Student: The target is an HD domain-containing protein from Apibacter muscae: MNYYQLVQDARQFSILAHKEQKYGAYPYDIHLGHVVEVLIRNAVGFYSEEDYTLLAVAWLHDILEDTNTSKEQLNIRFNINIAEIVYALTDGKGNTRKEKKEEVYKKIIYNQEAIIVKLADRIANVEFSLIHGNIEKIKKYYTEQKDLENYIKPNISTNLGKILFEYLEKIFTNNIYLIK

The starting antibody Fv is: VH: QVQLQQSDAELVKPGASVKISCKASGYTFSYYTIHWAKQKPEQGLEWIGYIDSQNGSSKYNEKFKGKATLTADKSSSTAYMQLNSLTSEDSAVYFCKRGALDHWGQGTTLTVSS VL: DIQMTQSPASLSVSVGETVTITCRASENILNDLAWYQQKQGKSPQLLVYAASNLADGVPSRFSGSGSGTQYSLKINSLQSEDFGSYYCQHLFLVPLTFGGGTRLEIK

Predicted complex (target, then binder):
């Protein structure tokens, strides 16, 4: 299978696993496809194992959180590296909200591909909220931007990660009037 | 180019053990599981199990627990299957494969003869 | 364990005919099914993944379909190079069991 077919396999698997889940009024795959589109418009293609990994993880990134799919199923169906990155992006365990957040970010910062997909996911969520005028969500993401600044920004070592983070900063700067 | 090169055919006596190798190239070995399958002459395929090439853990079809032992060596990008206490029922072609879908080795014929 | 029931076990057909091979899973496998072709003396080769997607380089005369517990492989306008054995395998939960196989012979 070529890399394009491998990404389409991850897409189809994710759509089936998410079943009738919604993202606002839309099928959930609209969100997953938006995350993929953020990566593609930033020059991620279908030419390397790295490209495949980013795009497949983008399709799969919520599958452990939101479906009955296990990490073992991802290991077998796709590969170990993809399964580990999706696991890193999945909410952590802990006794308090602060502990859960810190555990998740610790997993993410050890993997540049997890960082990239986390940023693309946040960009997709913010862009969707802007398009649909969801001011409460925009305010929520603005508050959460401090977490990305504290945990993610110091650990970005890829050019793509830097571009995506700067774009997030720019989105909030350009739309500050909606937040106040 | 992904390639799985298996060791040569084996002729062994009942009660012996054999270790079949599967050398991987053309991809990052620790990124994929290696699966094993058995095919007796004029019969179908049976899934034996897989080895996690990153951490060395394995899963087996219950039918093959105690018969097969799966291992992997990251430094040589090679997976191994050891078959113990061989009988004529173990005579088959054994395949390795990368992950669950495609990229099969060429097969290793095992003949157990008294 | 999920059992895969494949039929027919063998089939004798002429070049140009249309062939359908079926697999039934003992439980829902959520389209996580592969089809393989095996020529005599060779390793199996992937034809179809995720029930309906053709692997790279597979001729368009092959098609997969089905969902839930019922799956099919169809070969339109059979060619002489299509003879051999065909297997389904689910990839849903370990053990990843195969169907019993279908031997396709030229009449």
């Amino acid at each position: 299978m070529n890399y394009y077919q491998l990404v389409q396999d991850a897409r189809q698997f994710s759509i089936l696993a998410h079943k009738e889940q919604k993202y606002g009024a839309y099928p959930y795959d609209i969100h997953l496809g938006h995350v993929v589109e953020v990566l593609i418009r930033n020059a991620v293609g279908f030419y390397s194992e790295e490209d495949y990994t980013l795009l497949a993880v983008a399709w799969l990134h919520d599958i452990l959180e939101d479906t009955n799919t296990s990490k073992e199923q991802l290991n077998i169906r796709f590969n170990i590296n993809i399964a580990e990155i999706v696991y890193a992006l999945t909410d952590g365990k802990g006794n308090t909200r602060k502990e859960k957040k810190e555990e998740v970010y610790k997993k993410i910062i050890y993997n540049q591909e997890a960082i990239i997909v986390k940023l693309a996911d946040r960009i997709a969520n913010v862009e969707f909220s802007l398009i649909h005028g969801n001011i409460e969500k925009i305010k929520k993401y603005y508050t959460e931007q401090k977490d990305l600044e504290n945990y993610i920004k110091p650990n970005i070592s890829t050019n793509l990660g830097k571009i995506l983070f700067e774009y997030l900063e720019k989105i909030f700067t350009n739309n500050i009037y909606l937040i106040k | 180019q992904v390639q799985l090169q298996q060791s040569d055919a084996e002729l062994v006596k009942p009660g012996a053990s054999v270790k079949i190798s599967c050398k991987a190239s053309g991809y990052t070995f620790s990124y994929y599981t290696i699966h094993w399958a058995k095919q007796k002459p004029e019969q179908g395929l049976e899934w034996i199990g897989y080895i996690d090439s990153q951490n060395g853990s394995s899963k087996y079809n219950e039918k093959f627990k105690g018969k097969a032992t799966l291992t992997a060596d990251k430094s040589s990008s090679t997976a191994y299957m050891q078959l113990n206490s061989l009988t004529s029922e173990d005579s088959a072609v054994y395949f390795c494969k990368r992950g669950a879908l495609d990229h099969w080795g060429q097969g290793t014929t095992l003949t157990v003869s008294s | 364990d999920i059992q895969m029931t494949q039929s027919p076990a063998s089939l004798s057909v002429s070049v140009g005919e249309t062939v359908t091979i079926t697999c039934r899973a003992s439980e829902n496998i959520l389209n996580d099914l592969a089809w393989y072709q095996q020529k005599q003396g060779k390793s199996p080769q992937l034809l179809v993944y995720a029930a309906s997607n053709l692997a790279d380089g597979v001729p368009s005369r092959f098609s997969g379909s089905g969902s839930g517990t019922q799956y099919s492989l169809k070969i339109n306008s059979l060619q002489s190079e299509d003879f051999g054995s065909y297997y389904c395998q689910h990839l849903f939960l370990v053990p990843l069991t195969f169907g019993g196989g279908t031997r396709l012979e030229i009449k």

Tutor: Every structure and binding outcome here is a computational prediction, not a measurement.

Student: Numbering each chain sequentially, what's the binding verdict on F to L at light position 92? F92 makes a backbone hydrogen bond to target Q73.

Tutor: Favorable: stronger predicted binding, so this becomes the template. L92 only grazes Q73, while light D32 gains packing against target R77. The smaller side chain may let neighboring residues settle closer.

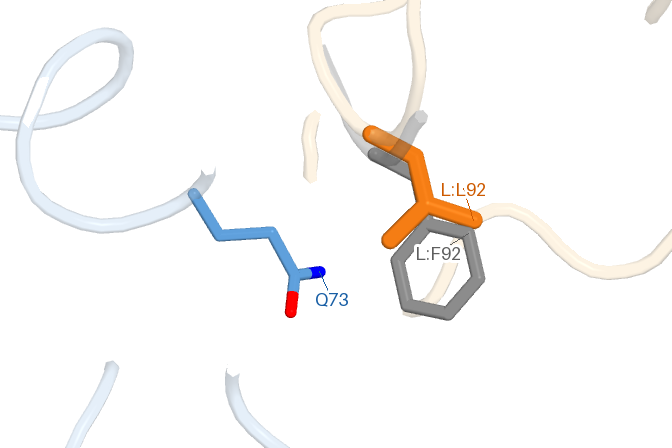
Light F to L at position 92 beside target Q73, with old side chains gray, new ones orange and target residues blue. The close-ups each come from a single predicted structure, whose polar contacts are dashed; the text goes by what most predictions agree on, which may be fewer bonds.

Student: Heavy T33 rests on target I80, heavy Y50 contacts E72 and I76, and light D56 hydrogen-bonds through backbone to Q5. If I introduce T to P at 33, Y to K at 50 and D to E at 56, does binding go down?

Tutor: Yes, predicted binding drops sharply. No reliable pose emerges, so the responsible mutation is unclear.

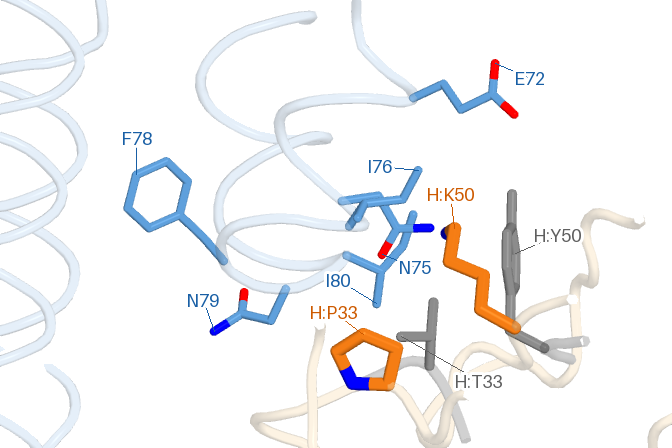
Heavy T to P at 33 and Y to K at 50, with target E72, I76 and I80.

Student: Heavy Y32 hydrogen-bonds to target E49 and N79 and packs against N79. Is Y to N at position 32 predicted to strengthen or weaken binding?

Tutor: Weaken it. N32 merely brushes N79 and I80, probably too short to replace tyrosine, although heavy T28 picks up a bond to E49.

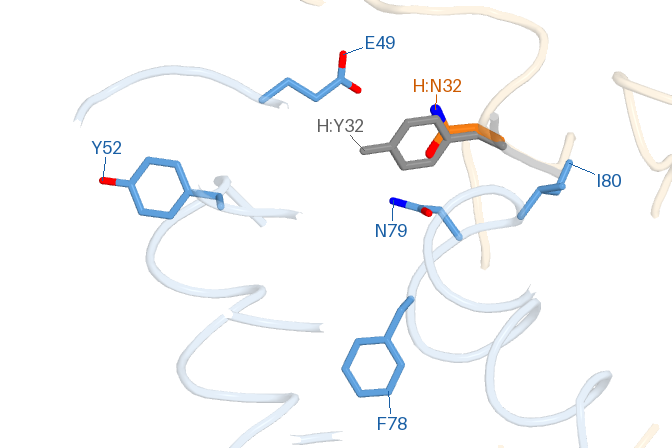
Heavy Y to N at 32, with target E49, N79 and I80.

Student: Heavy T33 and D52 lie against target I80, and heavy A100 against I76. What's the outcome of T to E at 33, D to N at 52 and A to G at 100?

Tutor: A predicted improvement, and all three enter the template. E33 touches N75 and I80, N52 stays on I80, and G100 forms a backbone-to-backbone hydrogen bond with I76. Losing the methyl may let CDR-H3 approach, but the credit is shared.

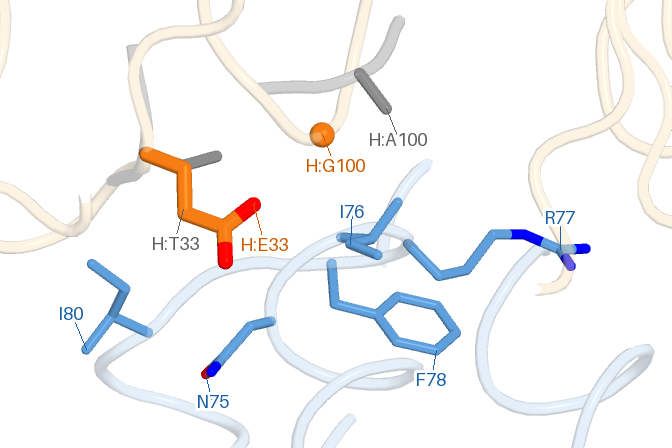
Heavy T to E at 33 and A to G at 100, with target N75, I76 and I80.

Student: Heavy Y31 packs against target N81 and shares a backbone hydrogen bond with I80. Is Y to G at position 31 a gain or a loss?

Tutor: Seemingly a large loss, with no dependable pose predicted. Glycine removes the ring and may loosen CDR-H1.

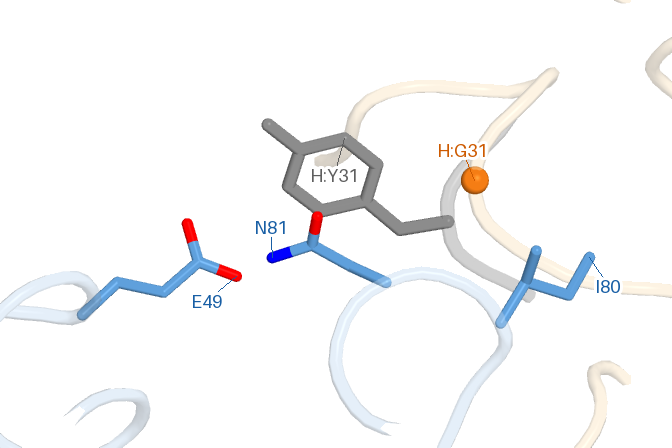
Heavy Y to G at 31, overlaid on the template's pose, with target E49, I80 and N81.

Student: And the verdict on Y to D at position 31, replacing that same ring against N81?

Tutor: Unfavorable: much weaker predicted binding, again without a convincing pose. Aspartate lacks the ring's surface and may also repel target E49.

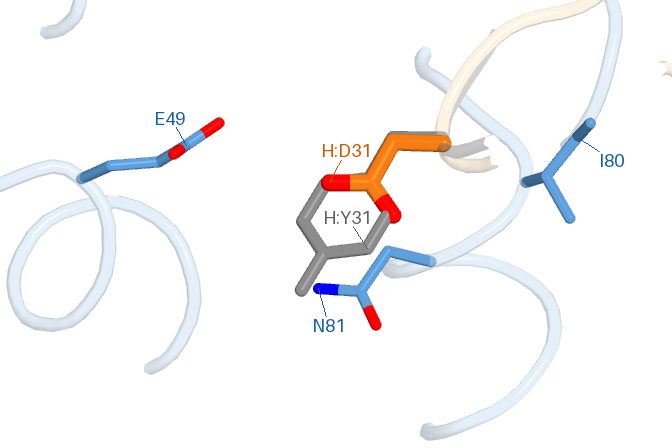
Heavy Y to D at 31, overlaid on the template's pose, with target E49, I80 and N81.

Student: Heavy G100 bonds to target I76's backbone, and light framework Y49 lies against Q5 and D9. With G to L at 100 and Y to D at 49, does binding go down?

Tutor: Yes, steeply, in a prediction that finds no trustworthy pose. Leucine could crowd I76, or aspartate could repel D9.

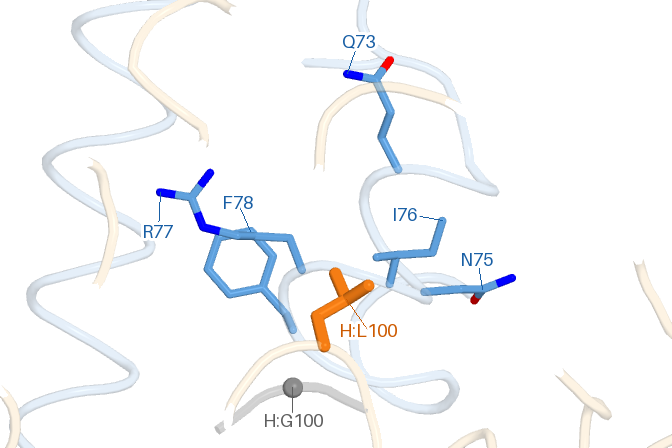
Heavy G to L at 100, overlaid on the template's pose, with target I76, R77 and F78.

Student: Heavy E33 touches target N75 and I80. Is E to Q at position 33 predicted to strengthen or weaken binding?

Tutor: Strengthen it greatly, giving a new template. Q33 adds I76, heavy T28 and Y31 engage E49, and heavy L101 meets R77. A neutral amide is probably easier than a charge to bury beside isoleucines.

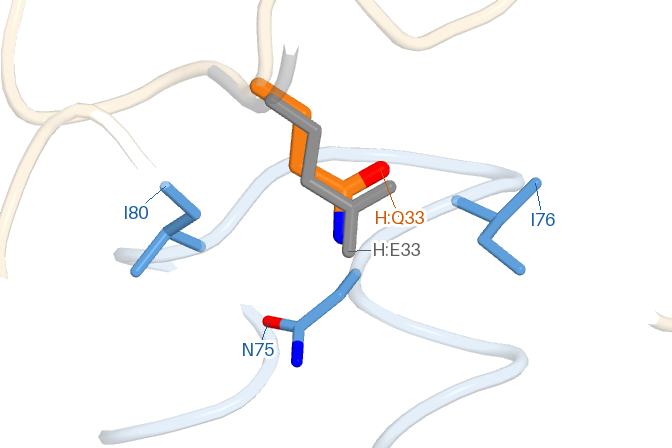
Heavy E to Q at 33, with target N75, I76 and I80.

Student: Heavy Y31 now lies against both E49 and N81 of the target. What's the outcome of Y to L at position 31?

Tutor: A large predicted reduction. L31 keeps N81 and the I80 backbone bond, but neither it nor heavy T28 holds E49. Hydrophobicity apparently cannot replace the ring's reach.

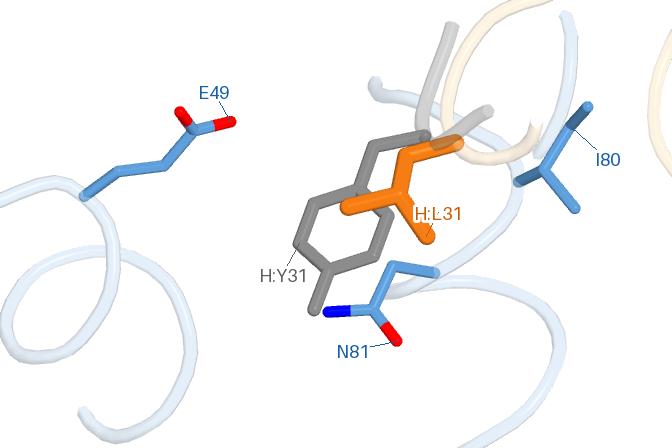
Heavy Y to L at 31, with target E49, I80 and N81.

Student: Heavy D102 hydrogen-bonds to target M1's backbone. Is D to W at position 102 a gain or a loss?

Tutor: A predicted loss. W102 finds target L6, but the bond disappears, and heavy L101 and light Y49 also leave M1. The bulk may displace the target's N-terminus.

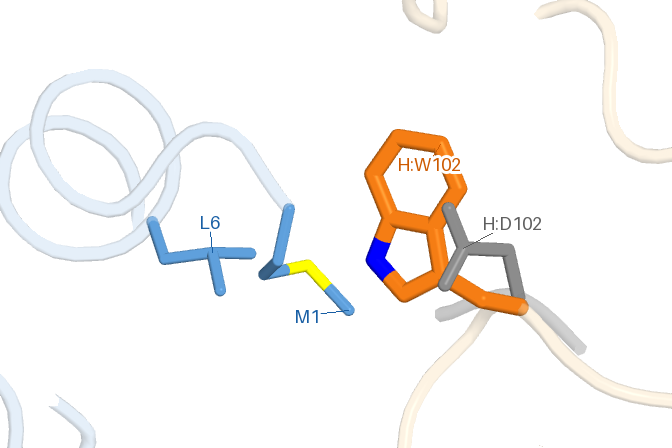
Heavy D to W at 102, with target M1 and L6.

Student: Heavy Y31 spans target E49 and N81, heavy N52 touches I80, and light A50 skims D9 and R77. What's the verdict on Y to N at 31, N to T at 52 and A to S at 50?

Tutor: Unfavorable: far weaker predicted binding. S50 hydrogen-bonds to D9 and R77 and T52 keeps I80, but N31 misses E49. Losing tyrosine is the likeliest cause, given the other position 31 designs.

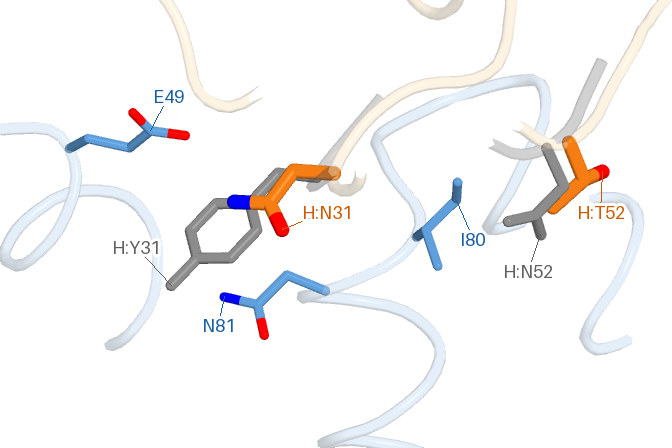
Heavy Y to N at 31 and N to T at 52, with target E49, I80 and N81.

Student: Heavy Y32 hydrogen-bonds to target N79, and light D32 forms a salt bridge with R77. With heavy Y to H at 32 and light D to W at 32, does binding go down?

Tutor: Yes, it is predicted to drop. H32 still touches N79, and W32 covers F13, Q73 and R77. That packing apparently cannot repay the lost hydrogen bond and salt bridge.

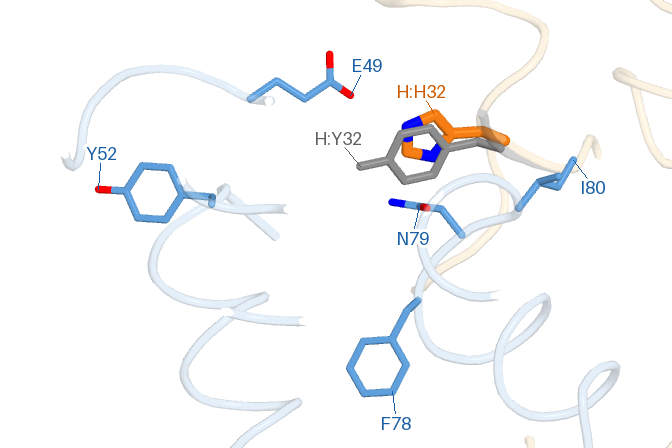
Heavy Y to H at 32, with target E49, N79 and I80.

Student: Heavy K59 pairs with target E72, while heavy G100 and D102 bond to the backbones of I76 and M1. Do K to N at 59, G to E at 100 and D to F at 102 strengthen or weaken binding?

Tutor: They're predicted to weaken it. N59 trades a salt bridge for a hydrogen bond, E100 turns to target Y52, F78 and N79, and F102 finds no lasting partner. Heavy Y32 loses its N79 bond, perhaps displaced by E100.

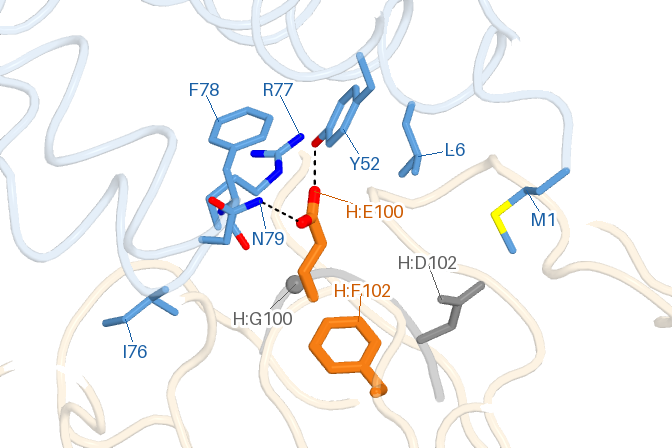
Heavy G to E at 100 and D to F at 102, with target M1, Y52, F78 and N79.

Student: What's the outcome of G to R alone at heavy position 100, where glycine bonds to I76?

Tutor: A large predicted reduction. R100 pairs with target D9 and bonds to R77's backbone, but sits near R77's positive charge. The I76 bond and several CDR-H1 contacts vanish, suggesting that bulk here pries the interface apart.

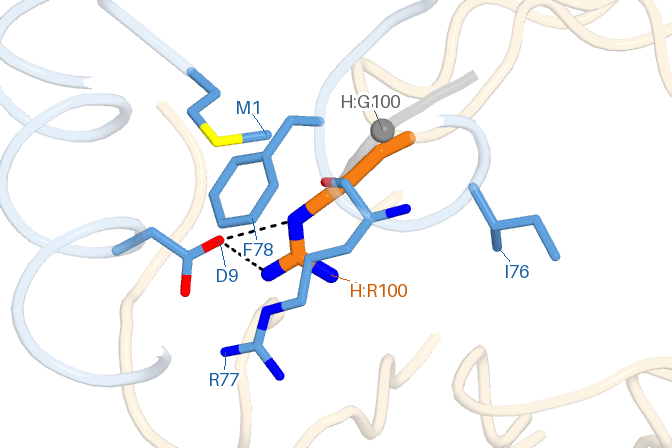
Heavy G to R at 100, with target D9, I76 and R77.

Student: Heavy Y27 hardly contacts target E49. Is Y to R at position 27 a gain or a loss?

Tutor: Seemingly a large loss, with no credible pose predicted. The contacts don't explain it; Y27 may support CDR-H1's shape.

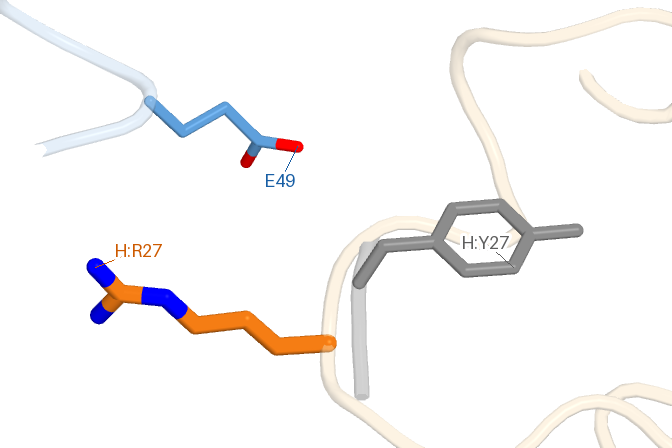
Heavy Y to R at 27, overlaid on the template's pose, with target E49.

Student: Heavy Q54 lies against target I80, and light D32 pairs with R77. What's the verdict on Q to K at 54 and D to E at 32?

Tutor: Favorable: stronger predicted binding, and both join the template. K54 keeps I80 and adds a salt bridge to E84. E32 keeps its bridge while packing against F13 and R77. Length with complementary charge plausibly helps, though neither mutation is isolated.

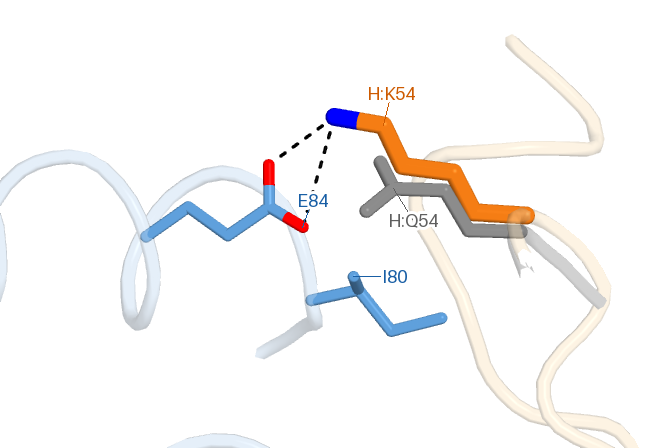
Heavy Q to K at 54, with target I80 and E84.

Student: Heavy G100 bonds to target I76, heavy L101 touches M1, and light D56 touches Q5. With G to P at 100, L to F at 101 and D to G at 56, does binding go down?

Tutor: Yes, predicted binding falls sharply. P100 rests on I76 and R77 but has no backbone NH to donate, a likely cost. F101 only skims D9 and R77, G56 loses touch, and CDR-H1's bonds to E49 and N79 go.

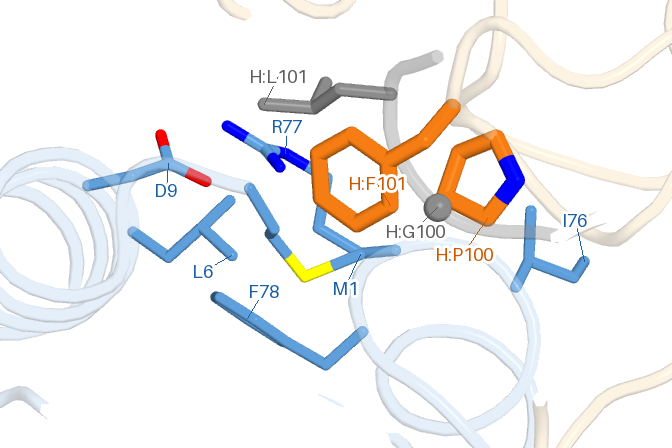
Heavy G to P at 100 and L to F at 101, with target M1, D9, I76 and R77.

Student: Which design is best overall?

Tutor: The one carrying heavy Q33, N52, K54 and G100 with light E32 and L92. It has a confident modelled interface and far stronger predicted binding than the start: VH: QVQLQQSDAELVKPGASVKISCKASGYTFSYYQIHWAKQKPEQGLEWIGYINSKNGSSKYNEKFKGKATLTADKSSSTAYMQLNSLTSEDSAVYFCKRGGLDHWGQGTTLTVSS VL: DIQMTQSPASLSVSVGETVTITCRASENILNELAWYQQKQGKSPQLLVYAASNLADGVPSRFSGSGSGTQYSLKINSLQSEDFGSYYCQHLLLVPLTFGGGTRLEIK

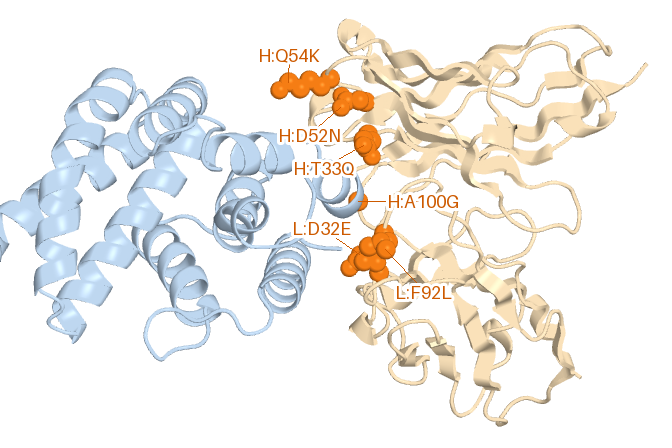
The final complex, target pale blue and binder pale orange, with side chains changed from the start as orange spheres.

Student: What does this target want from a binder?

Tutor: The predictions favor a close fit along target N75 to N81, with a hold on E49. That means tyrosines at heavy 31 and 32, neutral glutamine at heavy 33 against I76 and I80, and glycine at heavy 100 for the backbone bond. Around these, they favor lysine at heavy 54 for E84, an acid at light 32 for R77, aspartate at heavy 102 for M1, and leucine over phenylalanine at light 92.

They argue against replacing heavy Y27, Y31 or Y32, burying an acid at heavy 33, or adding bulk at heavy 100 or 102. New contacts seldom appear to repay the loss of those central ones.